Editing a minibinder against DNA-protecting protein DprA

Target sequence: MKHRELTHAGRVDWLRLGRTPQVGPVTFAKLIERYGTASEALEALPGLAAKGGRVNALKIVSRDEAEAELSATEEFGARMLMACEPDYPSLLAVLDPPPPVISVQGRLEPDASPCCAIVGSRNASAIGVRLARDMARELGLAGITIVSGLARGIDGAAHTGSIETGTIAVLASGLDYIYPPEHAELHHDIARRGLLVSESPLGAVPAARDFPRRNRLISGLSLGTVIIEAAMRSGSLITARLAAEQGREVMATPGSPLDPRAKGSNRLIREGAALIESAGDVLDILRQAKRPVAAESDTPEYETELNEEPDAGARARITDLLSPSPVSIDELVRQSGASAGEVHGVLIELELAGRATVLPGGQVQTCYPDDQD

Starting binder: MSEQFKKFQEHFNKFLEENGIEFDDITQEEKLKFMDAMMDKLETHPDEFDPNAYEEFLKFASYLEKKMK

Backbone model:
């Protein structure tokens, strides 16, 4: 996403675009690339949705609604950050795509120090909890900010260990909603002494889908992710997969082959995650890691083709390849015979019409209009 | 509905029964409590579930949220 200086009106329109239900992060990024500004993208939305087959008017967020959300966020004592703005976390900004809008609360600046995530079991052993807390403390003393999700178990221990040195909690909810309730004190401490981060507006109660969505920010803020104790069906394994897809370091502590809490984390090591036993091991890996760069916006050919109008034949071929089962964008390009620019153009139109969902990581599936609201 | 989805439905129905909750009266806090309990069960009893059960549970939870509207 190209860097842009936003006026207040530009921030209002950026938020309007990002809050429009059919505009996910991938479509948001493509619209900005094509139209240059959120204002111009918003003007184009009705025409693009009509080309995708939408009959009813698209519900575009009003200026008054966006102004009210911006004001409420400031009155709450938080800051809203747009993905193109200089205060937006730099490691998050290079994701393909970055979250268009986040809100932050706390005294810690996102880029003040390098970040490492620590995540793991909600049902961690006492030894796992101690390891997470001690590792977070040692990394913090070495100048590393710790990122986690404020969940029970490993997350909570990591935050407790890093509260004095620098900790970031990424929420599945709005900044004002405390979850889990036993972390109310920790939530408030992080709001004052660290940083809370959320993609969600104030008042948002977390739904199940918000947890994996949030995990993308945990890994995306971080140079690497440490998994401490993960069973085979643990949500922290999703965070590890996202970190790998983002080109970030994945590290795990080993455990006994007989320990169910270690089976998932041991599997990560077998699949190529770095085996670590100490904060020193983590530091060695982070020092050798290459700095993440913007996801490969490939050759000029891709950028040129993003401006191409798809023809009726390309729309039909691409639409026919979609199903409720996810398919990759790369596969759509190969199977349709259309250019990458034509595929992306068709996918924008279909998503705005409520007929498809374009996911981060380059997956697409069909949907019906009521699935978007 | 997959066999895994039917299993999640059985757990949800049991949760409602054990807590004396009518489906139409369930609160957001109660939904979070159910989700929390299931996420714990997936971790503590992984052999009772398919390898992709966590992701399937997230889809199941989204399905329930739409039905409750």
């Amino acid at each position: 996403m190209k860097h842009r200086e936003l006026t207040h009106a530009g921030r209002v329109d950026w938020l309007r675009l990002g809050r429009t239900p059919q505009v996910g992060p991938v479509t948001f990024a493509k619209l900005i690339e094509r139209y240059g500004t959120a204002s111009e993208a918003l003007e184009a939305l009705p025409g693009l949705a009509a080309k995708g087959g939408r009959v009813n008017a698209l519900k575009i967020v009003s200026r008054d609604e966006a102004e009210a959300e911006l004001s409420a966020t400031e009155e709450f004592g938080a800051r809203m950050l747009m993905a193109c703005e200089p205060d937006y976390p730099s490691l998050l900004a290079v994701l393909d795509p970055p979250p268009p809008v986040i809100s932050v609360q706390g005294r810690l600046e996102p880029d003040a120090s390098p970040c490492c995530a620590i995540v793991g079991s909600r049902n961690a052993s006492a030894i796992g909890v101690r390891l997470a807390r001690d590792m977070a403390r040692e990394l913090g003393l070495a100048g590393i900010t710790i990122v986690s999700g404020l969940a029970r178990g490993i997350d909570g221990a990591a935050h407790t260990g890093s509260i004095e040195t620098g900790t970031i909690a990424v929420l599945a909810s709005g900044l004002d909603y405390i979850y889990p309730p036993e972390h109310a004190e920790l939530h408030h401490d992080i709001a004052r002494r660290g940083l809370l981060v959320s993609e969600s507006p104030l008042g948002a109660v977390p739904a199940a889908r918000d947890f994996p969505r949030r995990n993308r920010l945990i890994s995306g803020l971080s140079l690497g992710t440490v998994i401490i104790e993960a069973a085979m069906r643990s949500g922290s394994l999703i965070t590890a997969r996202l970190a790998a897809e983002q080109g970030r370091e994945v590290m795990a502590t080993p455990g006994s082959p007989l320990d169910p809490r270690a089976k998932g984390s041991n599997r990560l090591i077998r699949e190529g995650a770095a085996l670590i036993e100490s904060a020193g091991d983590v530091l060695d890996i982070l020092r050798q890691a290459k700095r993440p760069v913007a996801a490969e916006s490939d050759t000029p050919e891709y950028e040129t083709e993003l401006n191409e109008e798809p023809d009726a034949g390309a729309r039909a071929r691409i639409t026919d390849l979609l199903s409720p089962s996810p398919v990759s964008i790369d596969e759509l390009v190969r199977q349709s015979g259309a250019s990458a620019g034509e595929v992306h153009g068709v996918l924008i139109e279909l998503e705005l019409a409520g007929r498809a969902t374009v996911l981060p990581g380059g997956q697409v599936q069909t949907c019906y209009p009521d699935d978007q609201d | 509905m997959s066999e895994q989805f039917k299993k999640f439905q059985e757990h949800f129905n049991k949760f409602l029964e054990e807590n004396g909750i009518e489906f139409d009266d369930i609160t957001q806090e109660e939904k979070l409590k159910f989700m929390d309990a299931m996420m714990d069960k997936l971790e503590t009893h992984p052999d009772e579930f398919d390898p992709n059960a966590y992701e399937e549970f997230l889809k199941f939870a989204s399905y329930l949220e739409k039905k409750m509207k």

All structures and changes in binding described here are computed predictions, not measurements.

1. Binder D36 forms salt bridges with target R122 and R152 and hydrogen-bonds to Y179, while binder E65 has no steady contact. Is D36Q + E65Y predicted to make the binder stickier? Result: No, much less sticky, so the starting design stays. Q36 hydrogen-bonds to target R122 and Y179 but loses both salt bridges, and Y65 finds no partner. A neutral amide probably cannot replace a negative charge beside two arginines.

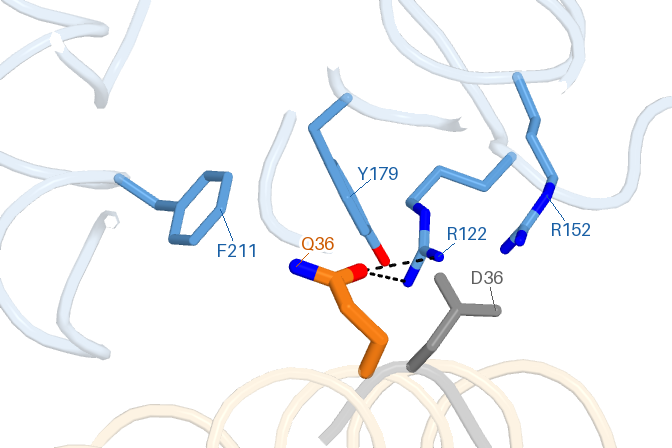
D36Q, with the old side chain gray, the new one orange, and target R122, R152, Y179 and F211 blue. Throughout, dashed lines are the polar contacts of just the one model drawn; the text follows the consensus of the predictions, so the two can differ.

2. Binder L32 rests against target Y177, Y179 and P206, and binder Y54 against target G235 and I238. What would you expect L32F + Y54N to do to binding strength? Result: It is predicted to weaken it greatly, and is dropped. F32 trades target Y177 for F211. N54 hydrogen-bonds to the target's R233 backbone but gives up the ring's packing, and binder E55 loses its salt bridge to target R241. These losses may outweigh the gains.

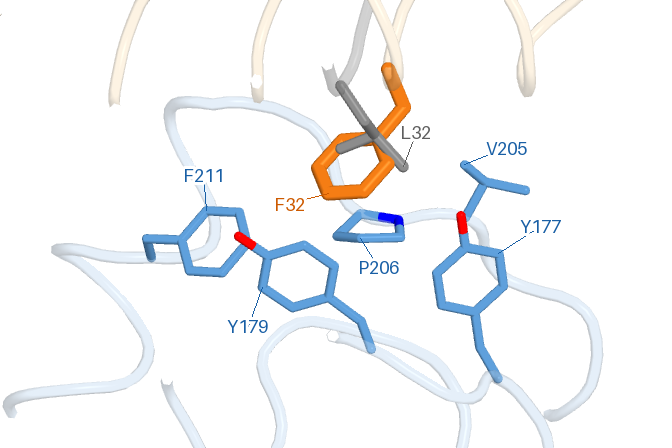
L32F beside target Y177, Y179, P206 and F211.

3. Binder E43 hydrogen-bonds to target S121, R122, N123 and S234. The binder's D50 backbone bonds to target R233, and binder L58 contacts target A208 and P212. Is E43A + D50G + L58M predicted to be affinity-enhancing, affinity-reducing or affinity-neutral? Result: Strongly affinity-reducing in the model, and not kept. The binder cannot be placed reliably, so its new contacts are unknown. Removing E43's hydrogen-bond network is a plausible cause, though the edits are not separated.

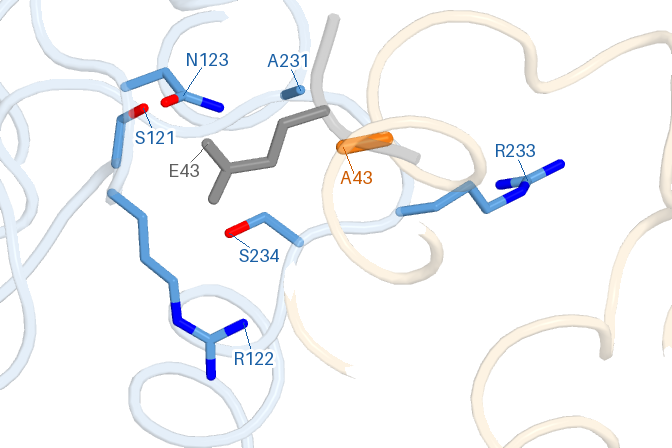
E43A beside target S121, R122, N123 and S234.

4. Binder P51, in a loop, only grazes target R233, and binder A53, in helix 3, has no steady contact. How does P51E + A53G change predicted binding? Result: It boosts predicted binding, giving a new best design so far. Neither edited residue gains a contact, although binder L42 now meets target R233. The loop may settle differently, but the contacts do not clearly explain the gain.

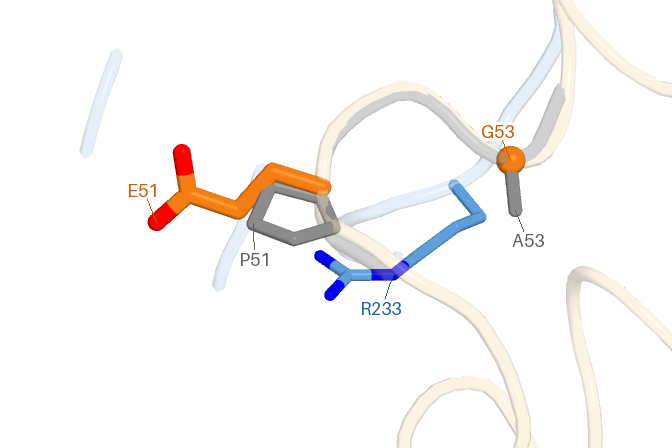
P51E + A53G with target R233.

5. Binder D40 pairs with target R122 and R152 and hydrogen-bonds to N123; binder L58 lies against target A208 and P212. Is D40E + L58Q expected to make the binder stickier? Result: No, it is modelled as less sticky than the best design so far, and is dropped. E40 merely brushes target N123, and Q58 keeps only target P212. The longer acid may fit the arginines poorly, while polar glutamine may be ill suited to a nonpolar patch.

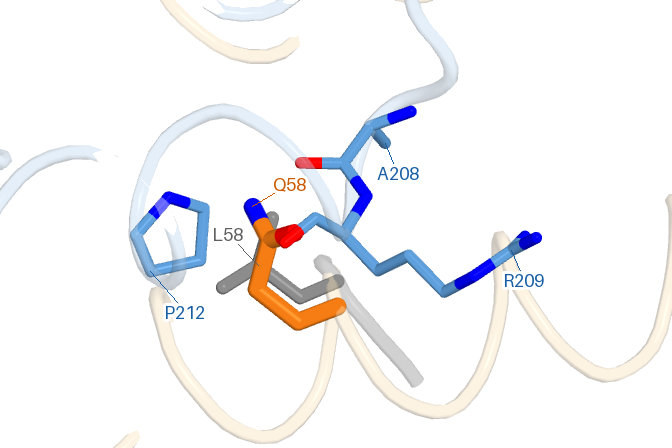
L58Q beside target A208, R209 and P212.

6. Binder T44 sits against target N123, and binder E55 now only skims target I238 and R241. What would you expect T44Y + E55D to do to binding strength? Result: It is predicted to weaken it sharply, and is discarded. Y44 still meets target N123, and D55 skims target R241. However, binder E43 loses its hydrogen bonds to target N123, and binder L42 leaves target R233. The bulky tyrosine may disturb its neighbours.

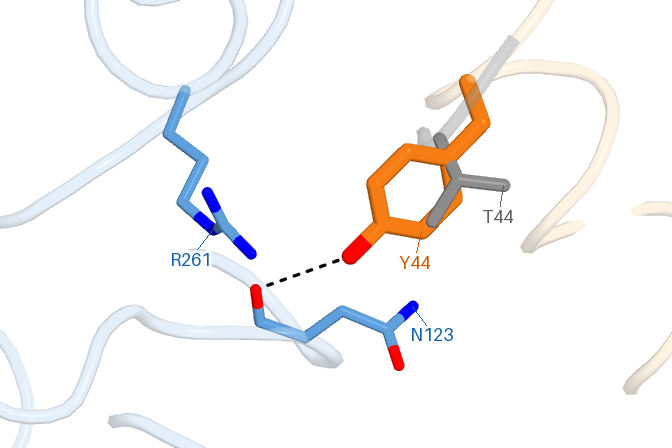
T44Y with target N123 and R261.

7. Binder L32 nestles among target Y177, Y179, P206 and F211. Binder Q28 grazes target V205, as binder E55 does target I238 and R241. How would you categorise the predicted effect of Q28D + L32Q + E55Q on affinity? Result: Strongly affinity-reducing in the model, and not kept. Q32 retains only target Y179, D28 remains marginal, and Q55 has no steady partner. Placing an amide in a largely hydrophobic cluster probably contributes to the loss.

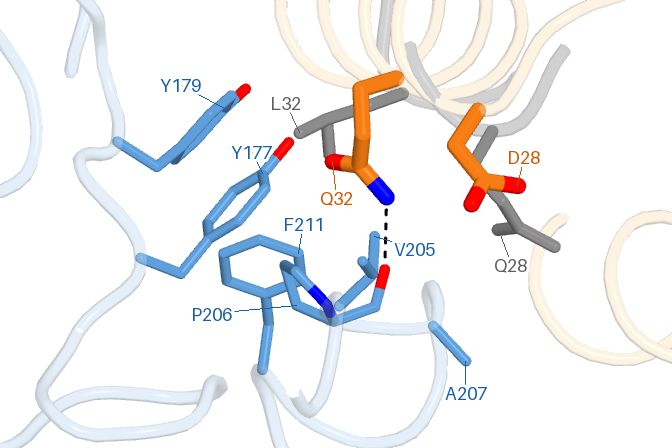
L32Q + Q28D beside target Y177, Y179, V205, P206 and F211.

8. Binder M39 leans on target R122, binder K41 has no steady contact, and the binder's F49 backbone hydrogen-bonds to target R233. Briefly, how does M39F + K41E + F49Y change predicted binding? Result: It boosts predicted binding, and all three edits join the best design so far. F39 reaches target A208 and F211 as well as R122, while E41 and Y49 add no contacts. The aromatic ring plausibly fills this space better, although no design tests it alone.

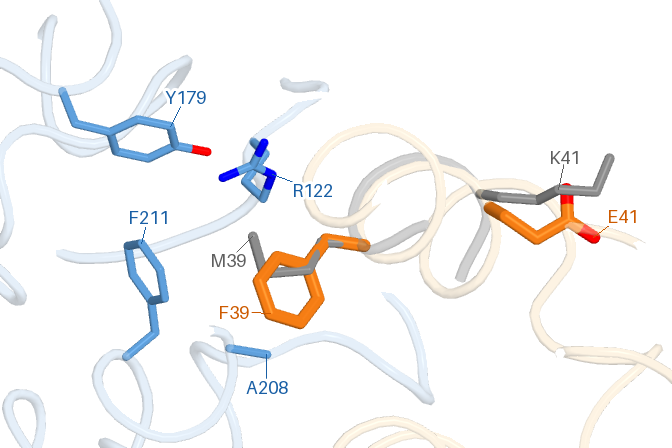
M39F + K41E with target R122, Y179, A208 and F211.

9. Binder D36 bonds to target R122 and Y179, binder F39 contacts target R122, A208 and F211, and binder F57 brushes target A208. Is D36V + F39Q + F57M predicted to make the binder stickier? Result: No, far less sticky, so the edits are dropped. V36 rests on target Y179 without polar bonds, Q39 hardly reaches target R122 and F211, and M57 has no steady contact. Losing both charge pairing and ring packing around target R122 is the likely cost.

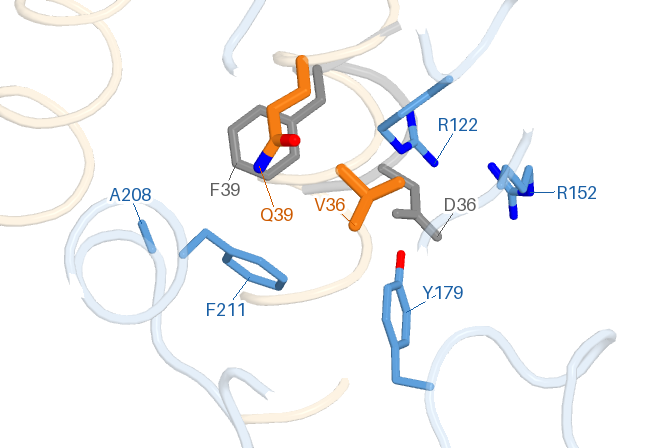
D36V + F39Q beside target R122, R152, Y179 and F211.

10. Neither binder K31 nor S62 touches the target steadily. What, if anything, would you expect K31M + S62E to do to binding strength? Result: It is predicted to strengthen it, and this becomes the best design so far. M31 gains no contact, and E62 lightly touches target A208 and R209. Binder Q28 now hydrogen-bonds to the target's P206 backbone, and binder E29 to target Y177. The benefit may be indirect, perhaps helped by an acid near target R209.

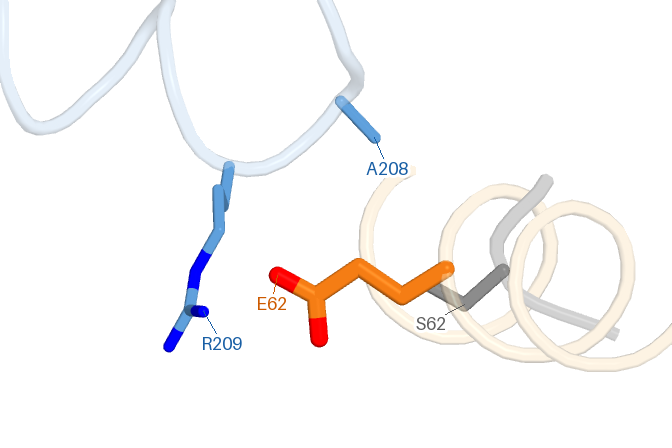
S62E beside target A208 and R209.

11. Binder Y54 lies on target G235 and I238, and binder K66 forms a salt bridge with target D371. Is Y54W + K66E predicted to enhance affinity, reduce it or be neutral? Result: Roughly affinity-neutral in the model, and not carried forward. W54 adds contacts with target F211, P212 and S234, but E66 puts a negative charge near target D371. Extra packing and repulsion may cancel.

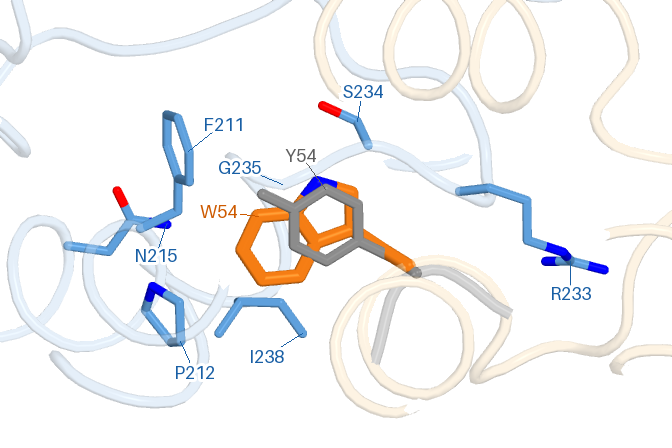
Y54W beside target F211, P212, S234, G235 and I238.

12. Binder E51 now forms a salt bridge with target R267, and binder Y63 grazes target D370. How does E51Q + Y63W change predicted binding? Result: It leaves predicted binding about as is, and the best design so far stands. Q51 only brushes target R233 and R267, and W63 has no steady contact. This suggests that the loop's salt bridge contributes little.

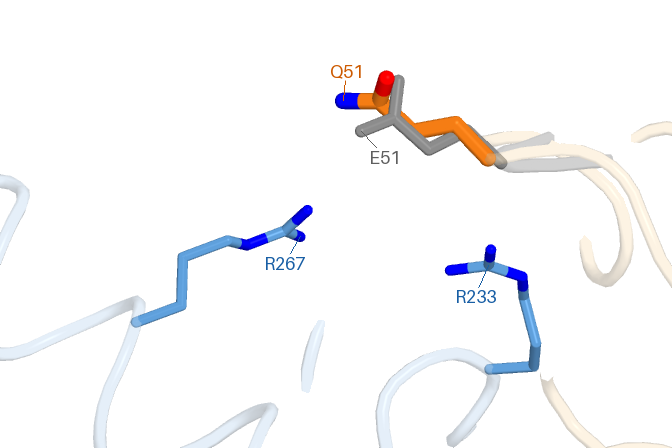
E51Q with target R233 and R267.

13. Binder E29 hydrogen-bonds to target Y177 and touches V205, while binder E43 bonds to target S121, R122, N123 and S234. Is E29D + E43V expected to make the binder stickier? Result: No, it is modelled as less sticky, and is dropped. D29 keeps the hydrogen bond but loses packing against target Y177. V43 fits against target N123, A231 and S234, yet nonpolar contact probably cannot repay the lost hydrogen bonds.

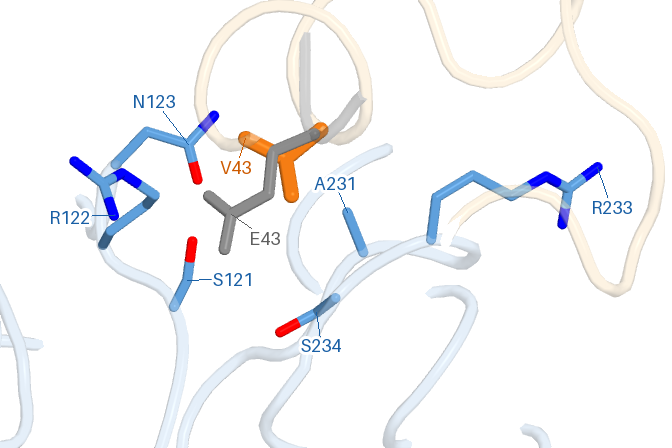
E43V beside target S121, N123, A231 and S234.

14. Binder F39 rests on target R122 and F211, binder E43 bonds to target S121, R122, N123 and S234, and binder P46 holds target R233 through packing and a backbone hydrogen bond. What would you expect F39Y + E43K + P46F to do to binding strength? Result: It is predicted to weaken it greatly, and is discarded. No dependable bound arrangement emerges, so contacts cannot explain the loss. Lysine may be a poor match for a site that donates hydrogen bonds and lies beside arginines.

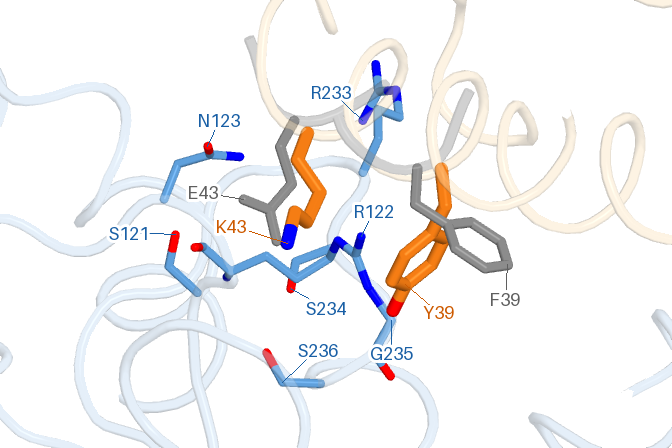
E43K + F39Y, overlaid on the earlier design's pose, with target S121, R122, N123, R233 and S234.

The best design overall is design 10, which carries K31M + M39F + K41E + F49Y + P51E + A53G + S62E. It has a confidently modelled interface and is predicted to bind far better than the start.

Final binder: MSEQFKKFQEHFNKFLEENGIEFDDITQEEMLKFMDAMFDELETHPDEYDENGYEEFLKFAEYLEKKMK

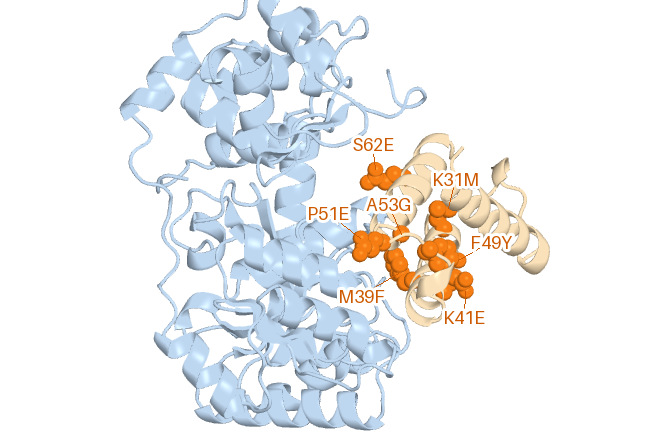
The final complex, with the target pale blue, the binder pale orange, and side chains that differ from the start as orange spheres.

Against this target, the predictions favor a binder whose helix 2 combines acids with hydrophobic packing. Aspartates at binder positions 36 and 40 suit the patch around target R122 and R152, and glutamate at 43 suits the hydrogen-bond donors of target S121, R122, N123 and S234. Binder L32, M35 and F39 gather around target F211, with L32 also covering target Y177, Y179 and P206.

Beyond that helix, the favored design holds target R233 with its loop backbone. It offers an aromatic ring at 54 to target G235 and I238, glutamate at 55 to target R241, and leucine at 58 to target A208 and P212.

The predictions disfavor designs that remove the acid at binder position 36 or 43, lengthen it at 40, add bulk at 44, or put polar amides at 32, 39, 54 or 58. Because every design combines edits, each single-position preference remains an inference.